Interviewer: The target is an SRPBCC family protein from Actinomadura.

Target sequence: MTTDSPRFADCPVIEVDVLIDAPRARVWDLVSDLDLPARFSEEFKGARWADGVTAPAPGCQFYGSNENPLVGTWTSKCTVVEYEPERVFAYTVADLDGIEPSSAWRYTLDDEDGRTRLRQSMRIGPGRSYLSVFIESAPDQETEIVAYRMKDLKRNMRTTLTGVKELAEAAPSR

Starting nanobody sequence: EVQLVESGGGVVQPGGSLRLSCVASRILSRSFGMAWYRQTPGNQRDWLATILSNGRTNYADSVKGRFTVSRDNAKNTVYLQMNSLRPEDTALYYCRDVFYDYWGQGTLVTVSS

This is the structural model for those sequences.
């Protein structure tokens, strides 16, 4: 039994964080902009709120545009599950089958003596995704496929958080 | 460890065709996905096409219908067939082993009249 080889059924979680020398309000303006991560992530290409959304809240939906070499391009449908300005922005991504979310994503912001601890976490699964399709096509390689996806996700998450830190710490433009 | 070597680049007129090759040192059949990218000066590398170990292919919208990726596992080679070439296709073209993040050195394609 190894704990080093996560499987899809384990619903593995990835978390990254960064300490930002800026107040939560400044960091919140950046992370609550759906398009901002597209400036930094190689996979995430942008997002838009569904028609009729005027104020984000739990239950609101948005669509993400994505690209990676293994899937190509795809659109994700996301549902907000937590939205607390300057504190939490969390959402789930619809699965391929409409049964349960294929992933869950969460930003949290905490004060640390006038600085902001920005955390981003995501859970893979339990709902079916393109990752599930790859595992089904090569079940003997499940551990390698999951490990690749976790490494790739973590890299994009770190790049995004580093980008947010750099923007938030830059001299304010008026 | 894998070495990837691209070839087949050159100068071609608009509307022309080229076939690029990417030769892997040994382990193409163990690679889950092989991809083609291109890069113009001052820009990030753009993903173009991927072929998976099971033969499935994916294409970026910008090249769909004009480019075809294929592979010959016996020769450890991935191909990119490029048709209906345009001046904006001028770039350095790379192949990549996606899982292990190995890249070739690239082959230059110039489309000009």
């Amino acid at each position: 039994m190894t704990t080093d080889s996560p499987r899809f059924a384990d619903c593995p979680v990835i978390e990254v964080d960064v300490l930002i020398d800026a107040p939560r309000a400044r960091v919140w303006d950046l992370v609550s902009d759906l398009d901002l991560p597209a400036r930094f992530s190689e996979e995430f290409k942008g997002a838009r709120w569904a028609d009729g959304v005027t104020a984000p809240a739990p239950g609101c939906q948005f669509y993400g545009s994505n690209e990676n070499p293994l899937v190509g391009t795809w659109t994700s449908k996301c549902t907000v599950v937590e939205y607390e300005p300057e504190r939490v922005f969390a959402y789930t991504v619809a699965d391929l089958d409409g049964i349960e979310p294929s992933s869950a994503w969460r930003y949290t912001l905490d004060d640390e003596d006038g600085r902001t601890r920005l955390r981003q976490s995501m859970r893979i699964g339990p709902g079916r995704s393109y990752l599930s399709v790859f595992i089904e096509s090569a079940p003997d390689q499940e551990t390698e496929i999951v490990a690749y996806r976790m490494k790739d996700l973590k890299r994009n998450m770190r790049t995004t958080l580093t980008g947010v830190k750099e923007l938030a710490e830059a001299a304010p433009s008026r | 460890e894998v070495q990837l070597v691209e070839s087949g680049g050159g100068v071609v007129q608009p509307g022309g065709s080229l076939r690029l090759s990417c030769v892997a040192s040994r382990i193409l059949s163990r690679s889950f996905g092989m991809a083609w990218y291109r890069q113009t000066p001052g820009n990030q590398r753009d993903w173009l096409a991927t072929i998976l170990s099971n033969g499935r292919t994916n294409y970026a919208d910008s090249v769909k219908g004009r480019f075809t990726v294929s592979r010959d596992n016996a020769k450890n080679t991935v191909y990119l067939q490029m048709n209906s070439l345009r001046p904006e296709d001028t770039a350095l073209y790379y192949c990549r082993d996606v899982f292990y993040d190995y890249w070739g050195q690239g082959t230059l394609v110039t489309v000009s009249s």

Designer: Every structure and binding outcome here is predicted, not measured.

Interviewer: Numbering sequentially along each chain, what does Val98Asn/Tyr100Pro do in the binder's CDR3 loop?

Designer: Computed binding goes down sharply from the start. Val98 rests against the target's Pro69, Leu70 and Tyr148, while Tyr100 grazes its Glu144. The variant has no reliable placement. Polar asparagine may suit that hydrophobic patch poorly, or proline may distort the loop.

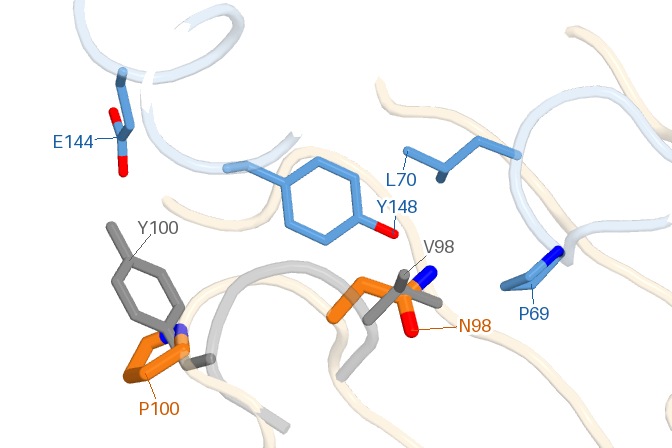
Val98Asn/Tyr100Pro overlaid on the earlier pose, with old side chains gray, new ones orange, and target Pro69, Leu70, Glu144 and Tyr148 blue. Here and below, any dashes link polar atoms that lie close in one sampled model; the text counts only contacts that most of the models share.

Interviewer: What about Phe99Val/Tyr100Ser in the same loop?

Designer: It scores far above the start and becomes the current lead. Phe99 touches the target's Leu70, Glu144, Ile145 and Tyr148; valine keeps only Glu144 and Tyr148, and Ser100 makes no lasting contact. The binder's Phe32 also gains target Ala138. The loops may settle better, but the contacts don't show which substitution helps.

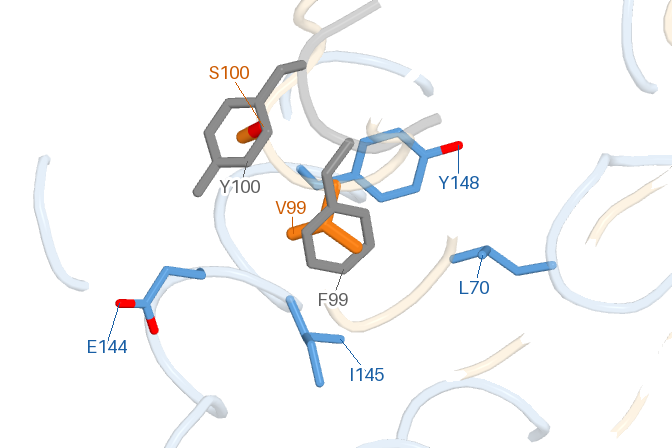
Phe99Val/Tyr100Ser beside target Leu70, Glu144, Ile145 and Tyr148.

Interviewer: And adding Leu52Ala/Asn58Phe in CDR2?

Designer: The predicted effect is strongly negative. In the current lead, Leu52 leans on target Leu70, while Asn58 hydrogen-bonds to that residue's backbone and touches target Gly72. Alanine has less reach and phenylalanine's side chain cannot form that bond, which may explain why no convincing pose emerges.

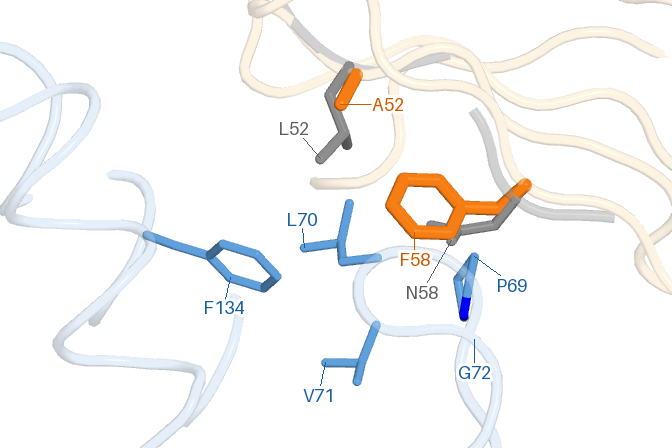
Leu52Ala/Asn58Phe overlaid on the earlier pose, near target Leu70, Gly72 and Phe134.

Interviewer: How does Phe32Val/Asp101Pro fare?

Designer: It scores far below the current lead. Phe32, in CDR1, sits against the target's hydrophobic Leu70, Phe134, Ala138 and Ile145. Asp101, in CDR3, forms a salt bridge with target Lys151. The variant's placement is uncertain; valine may underfill the patch, and proline removes the charge.

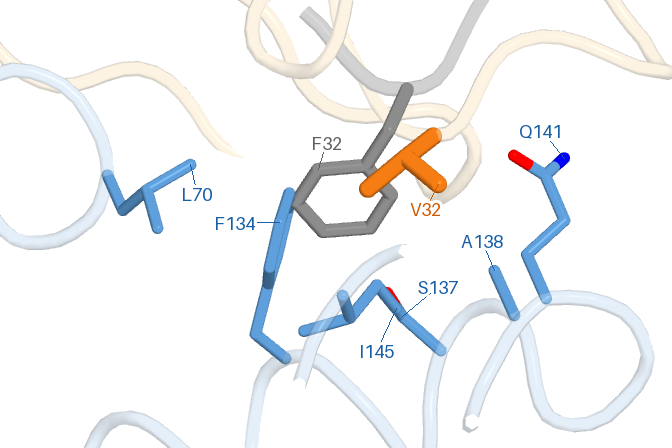
Phe32Val with target Leu70, Phe134, Ala138 and Ile145.

Interviewer: What happens with Arg30Gly/Phe32Asp, both in CDR1?

Designer: This variant is much less likely to bind, by the model. Arg30 only brushes target Gln141, whereas Phe32 covers a hydrophobic surface where burying aspartate's charge is probably costly. Glycine could also loosen the loop, though there is no dependable pose to check.

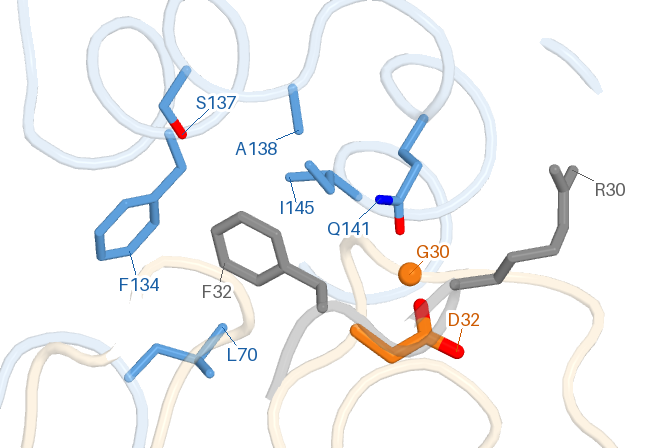
Arg30Gly/Phe32Asp overlaid on the earlier pose, near target Leu70, Phe134, Gln141 and Ile145.

Interviewer: And Phe32Tyr/Val98Ile?

Designer: It is predicted to be strongly deleterious. Both binder positions leave the patch around target Leu70 as the nanobody docks differently. Tyr32 meets the target's Val81, Thr92, Pro101, Ala104 and Arg123, while Ile98 skims its Gly59 and Thr79 through Val81. Even these small additions of bulk may fit the original site poorly.

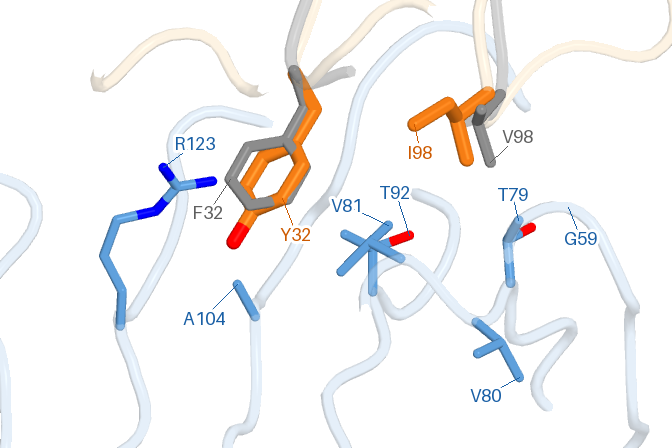
Phe32Tyr/Val98Ile with the old binder overlaid on the new pose, near target Thr79, Val81, Thr92 and Arg123.

Interviewer: What does Leu52Val/Asp101His do?

Designer: Computed binding drops steeply. Binder position 52 trades target Leu70 for Phe134, and His101 loses the salt bridge to target Lys151. The binder's Phe32, Val98 and Val99 also let go of target Ala138, Tyr148 and Glu144, respectively. New CDR1 contacts with target Gln141 apparently fail to compensate.

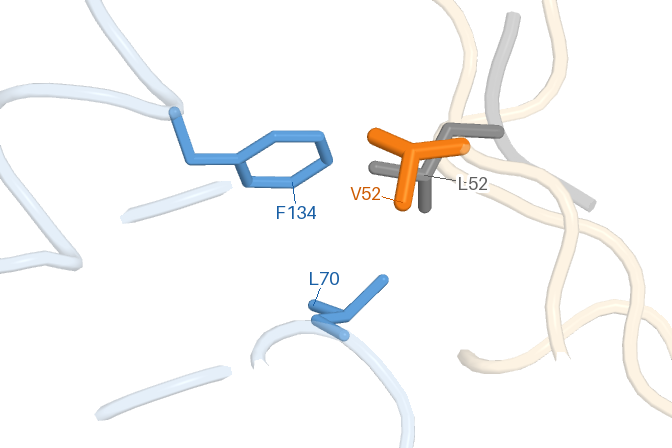
Leu52Val beside target Leu70 and Phe134.

Interviewer: How about Val98Ala/Asp101Glu?

Designer: It falls far below the current lead. Alanine offers less surface than valine to the target's Pro69, Leu70 and Tyr148. Glutamate keeps the charge that pairs with target Lys151 but is longer. Either could matter, and the model cannot place the variant reliably.

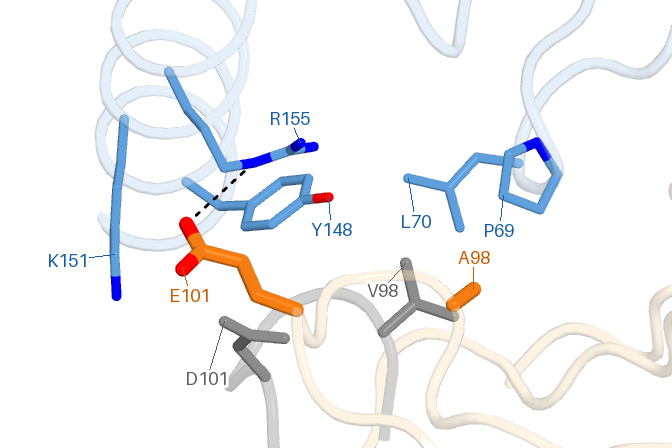
Val98Ala/Asp101Glu with target Pro69, Leu70, Tyr148 and Lys151.

Interviewer: And Phe32Tyr/Arg96Val?

Designer: The predicted effect is negative. Tyr32 keeps the target's Leu70, Phe134 and Ala138 but loses Ile145. In CDR3, Val96 gives up arginine's light touch on target Pro69 and Tyr148. The binder's framework gains a hydrogen bond from Gln44 to the target's Phe40 backbone and a salt bridge from Arg45 to target Glu42, so extra contacts need not mean a better prediction.

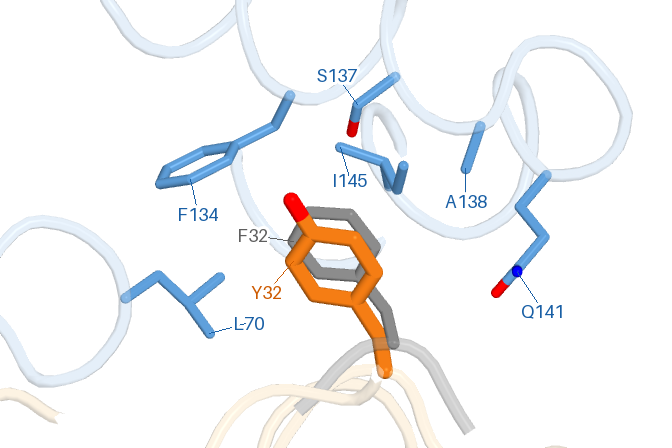
Phe32Tyr near target Leu70, Phe134, Ala138 and Ile145.

Interviewer: What comes of Phe32Trp/Asp101Asn?

Designer: By the model, binding is much less likely. Trp32 loses the target's Leu70 and Ala138, reaches its Glu144 and Tyr148, and hydrogen-bonds to its Gln141. Uncharged Asn101 loses the salt bridge, and the binder's Val98 and Val99 lose target Tyr148 and Glu144, respectively. The larger ring may be displacing CDR3.

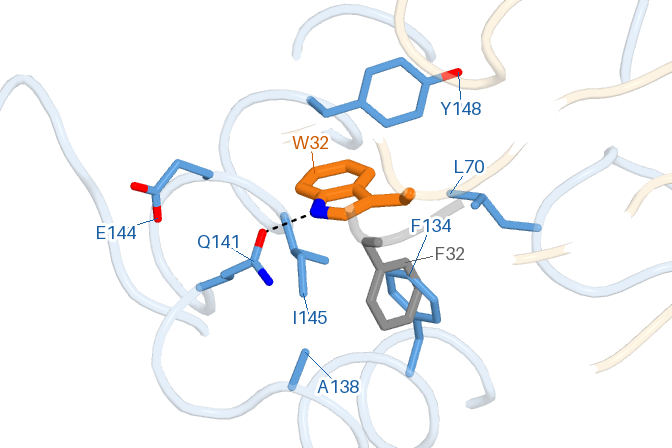
Phe32Trp among target Leu70, Phe134, Gln141, Glu144 and Tyr148.

Interviewer: What about Thr50Phe/Val98Met?

Designer: That pair is predicted to be highly deleterious. Thr50, in CDR2, nestles against target Pro69 and hydrogen-bonds to its backbone. Phenylalanine lacks the hydroxyl, and both substitutions add bulk around that proline. Crowding is plausible, though no clear pose emerges.

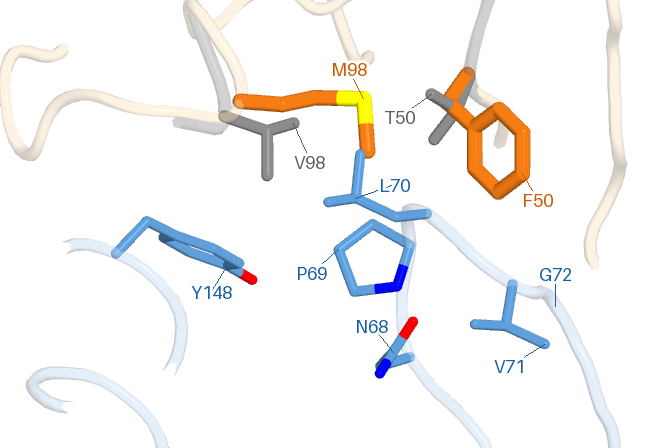
Thr50Phe/Val98Met overlaid on the earlier pose, near target Pro69, Leu70 and Tyr148.

Interviewer: And Thr50Asn/Val98Leu at the same positions?

Designer: Computed binding again goes down sharply, with no settled pose. Asparagine is still polar and leucine still hydrophobic, but neither branches next to the backbone as threonine and valine do. Shape may therefore matter around target Pro69.

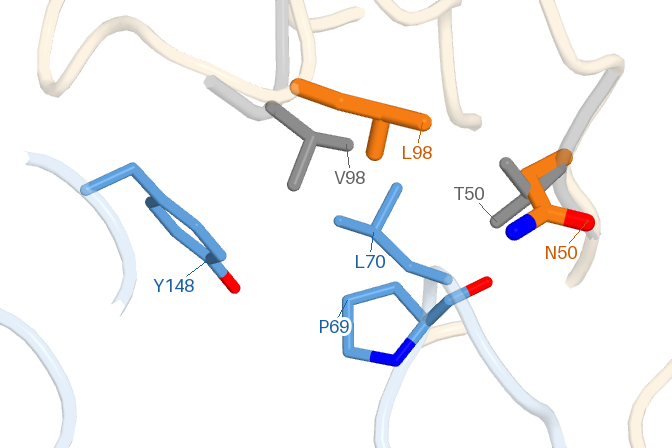
Thr50Asn/Val98Leu overlaid on the earlier pose, beside target Pro69, Leu70 and Tyr148.

Interviewer: How does Phe32Tyr/Val99Ala compare?

Designer: It scores far below the current lead. Tyrosine brings a hydroxyl to a largely hydrophobic patch, and alanine trims the side chain touching target Glu144 and Tyr148. Without a trustworthy pose, the cause stays unclear.

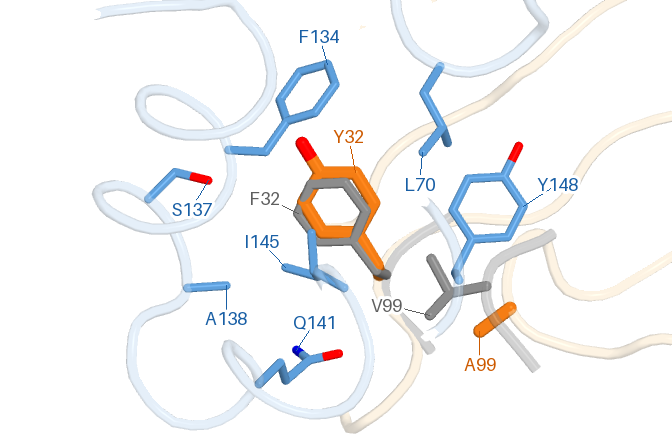
Phe32Tyr/Val99Ala overlaid on the earlier pose, near target Leu70, Phe134, Ile145 and Tyr148.

Interviewer: What does Leu52Ser/Val99Leu do?

Designer: Its predicted effect is strongly negative, and its placement uncertain. Small, polar serine probably gives up leucine's packing against target Leu70, while Leu99 may fit differently from valine beside target Glu144 and Tyr148.

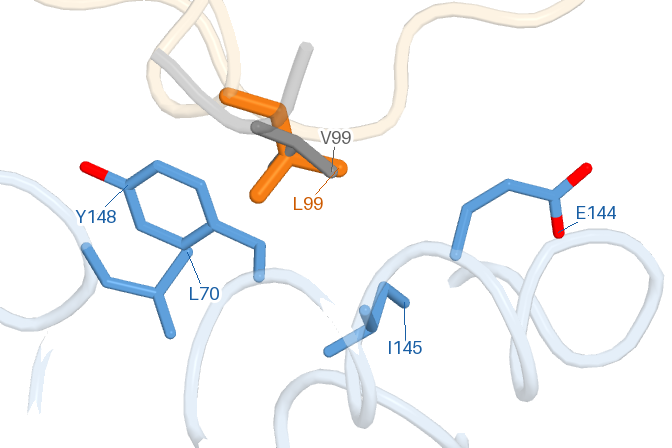
Val99Leu with target Leu70, Glu144, Ile145 and Tyr148.

Interviewer: And Phe32Ile/Val99Tyr?

Designer: This variant is predicted to be beneficial and becomes the current lead. Ile32 keeps the target's Leu70, Phe134 and Ile145, loses Ala138, and adds Glu144 and Tyr148. Tyr99 keeps only target Glu144. The binder's Arg30 gains a salt bridge to that glutamate, and its Ser31 a backbone hydrogen bond with target Gln141, although Val98 leaves target Pro69 and Leu70. CDR1 may sit more snugly, but neither substitution can be credited alone.

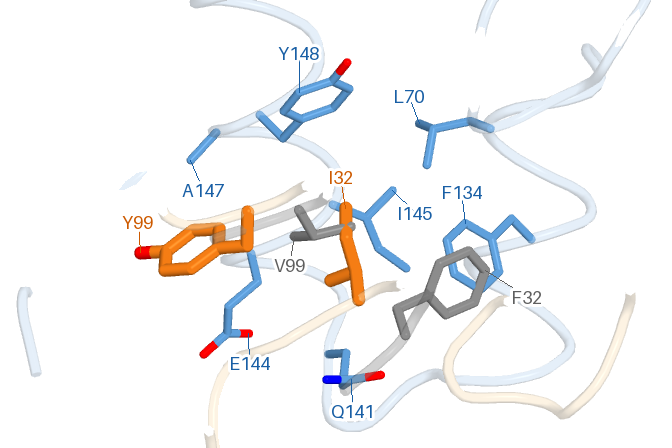
Phe32Ile/Val99Tyr among target Leu70, Phe134, Gln141, Glu144, Ile145 and Tyr148.

Interviewer: Which design is best overall?

Designer: That one, which scores far above the start and has a confidently modelled interface. It carries Phe32Ile/Phe99Tyr/Tyr100Ser relative to the starting nanobody.

Final sequence: EVQLVESGGGVVQPGGSLRLSCVASRILSRSIGMAWYRQTPGNQRDWLATILSNGRTNYADSVKGRFTVSRDNAKNTVYLQMNSLRPEDTALYYCRDVYSDYWGQGTLVTVSS

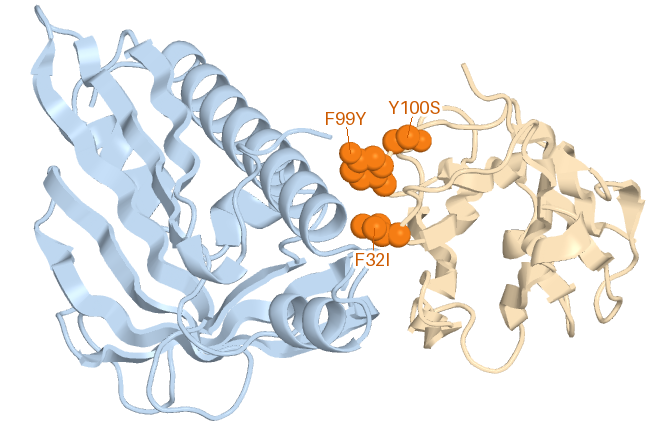
The final complex, with the target pale blue, the binder pale orange and side chains that differ from the start as orange spheres.

Interviewer: What does this target want from a binder?

Designer: The predictions favor hydrophobic packing bordered by polar contacts. Binder position 32 suits a sizeable nonpolar side chain, isoleucine in the best design, joining Leu52 against target Leu70 and Phe134. In CDR3, compact Val98 meets target Tyr148 and Tyr99 meets target Glu144, while position 100 can be small.

Along the target's stretch from Glu67 to Gly72, the binder's framework Trp47 supplies aromatic packing, and its Thr50 and Asn58 hydrogen-bond to the backbone. Elsewhere, the binder's positive Arg30 pairs with target Glu144, its Ser31 and Ser53 with target Gln141, and its Asn54 with target Ser137.

The predictions disfavor variants that replace the binder's Thr50, Leu52, Asn58 or Val98, or put valine, aspartate, tyrosine or tryptophan at position 32. They also favor keeping its Asp101, although that salt bridge is not among the final design's main contacts. Because the substitutions come in pairs, each single-position preference remains an inference.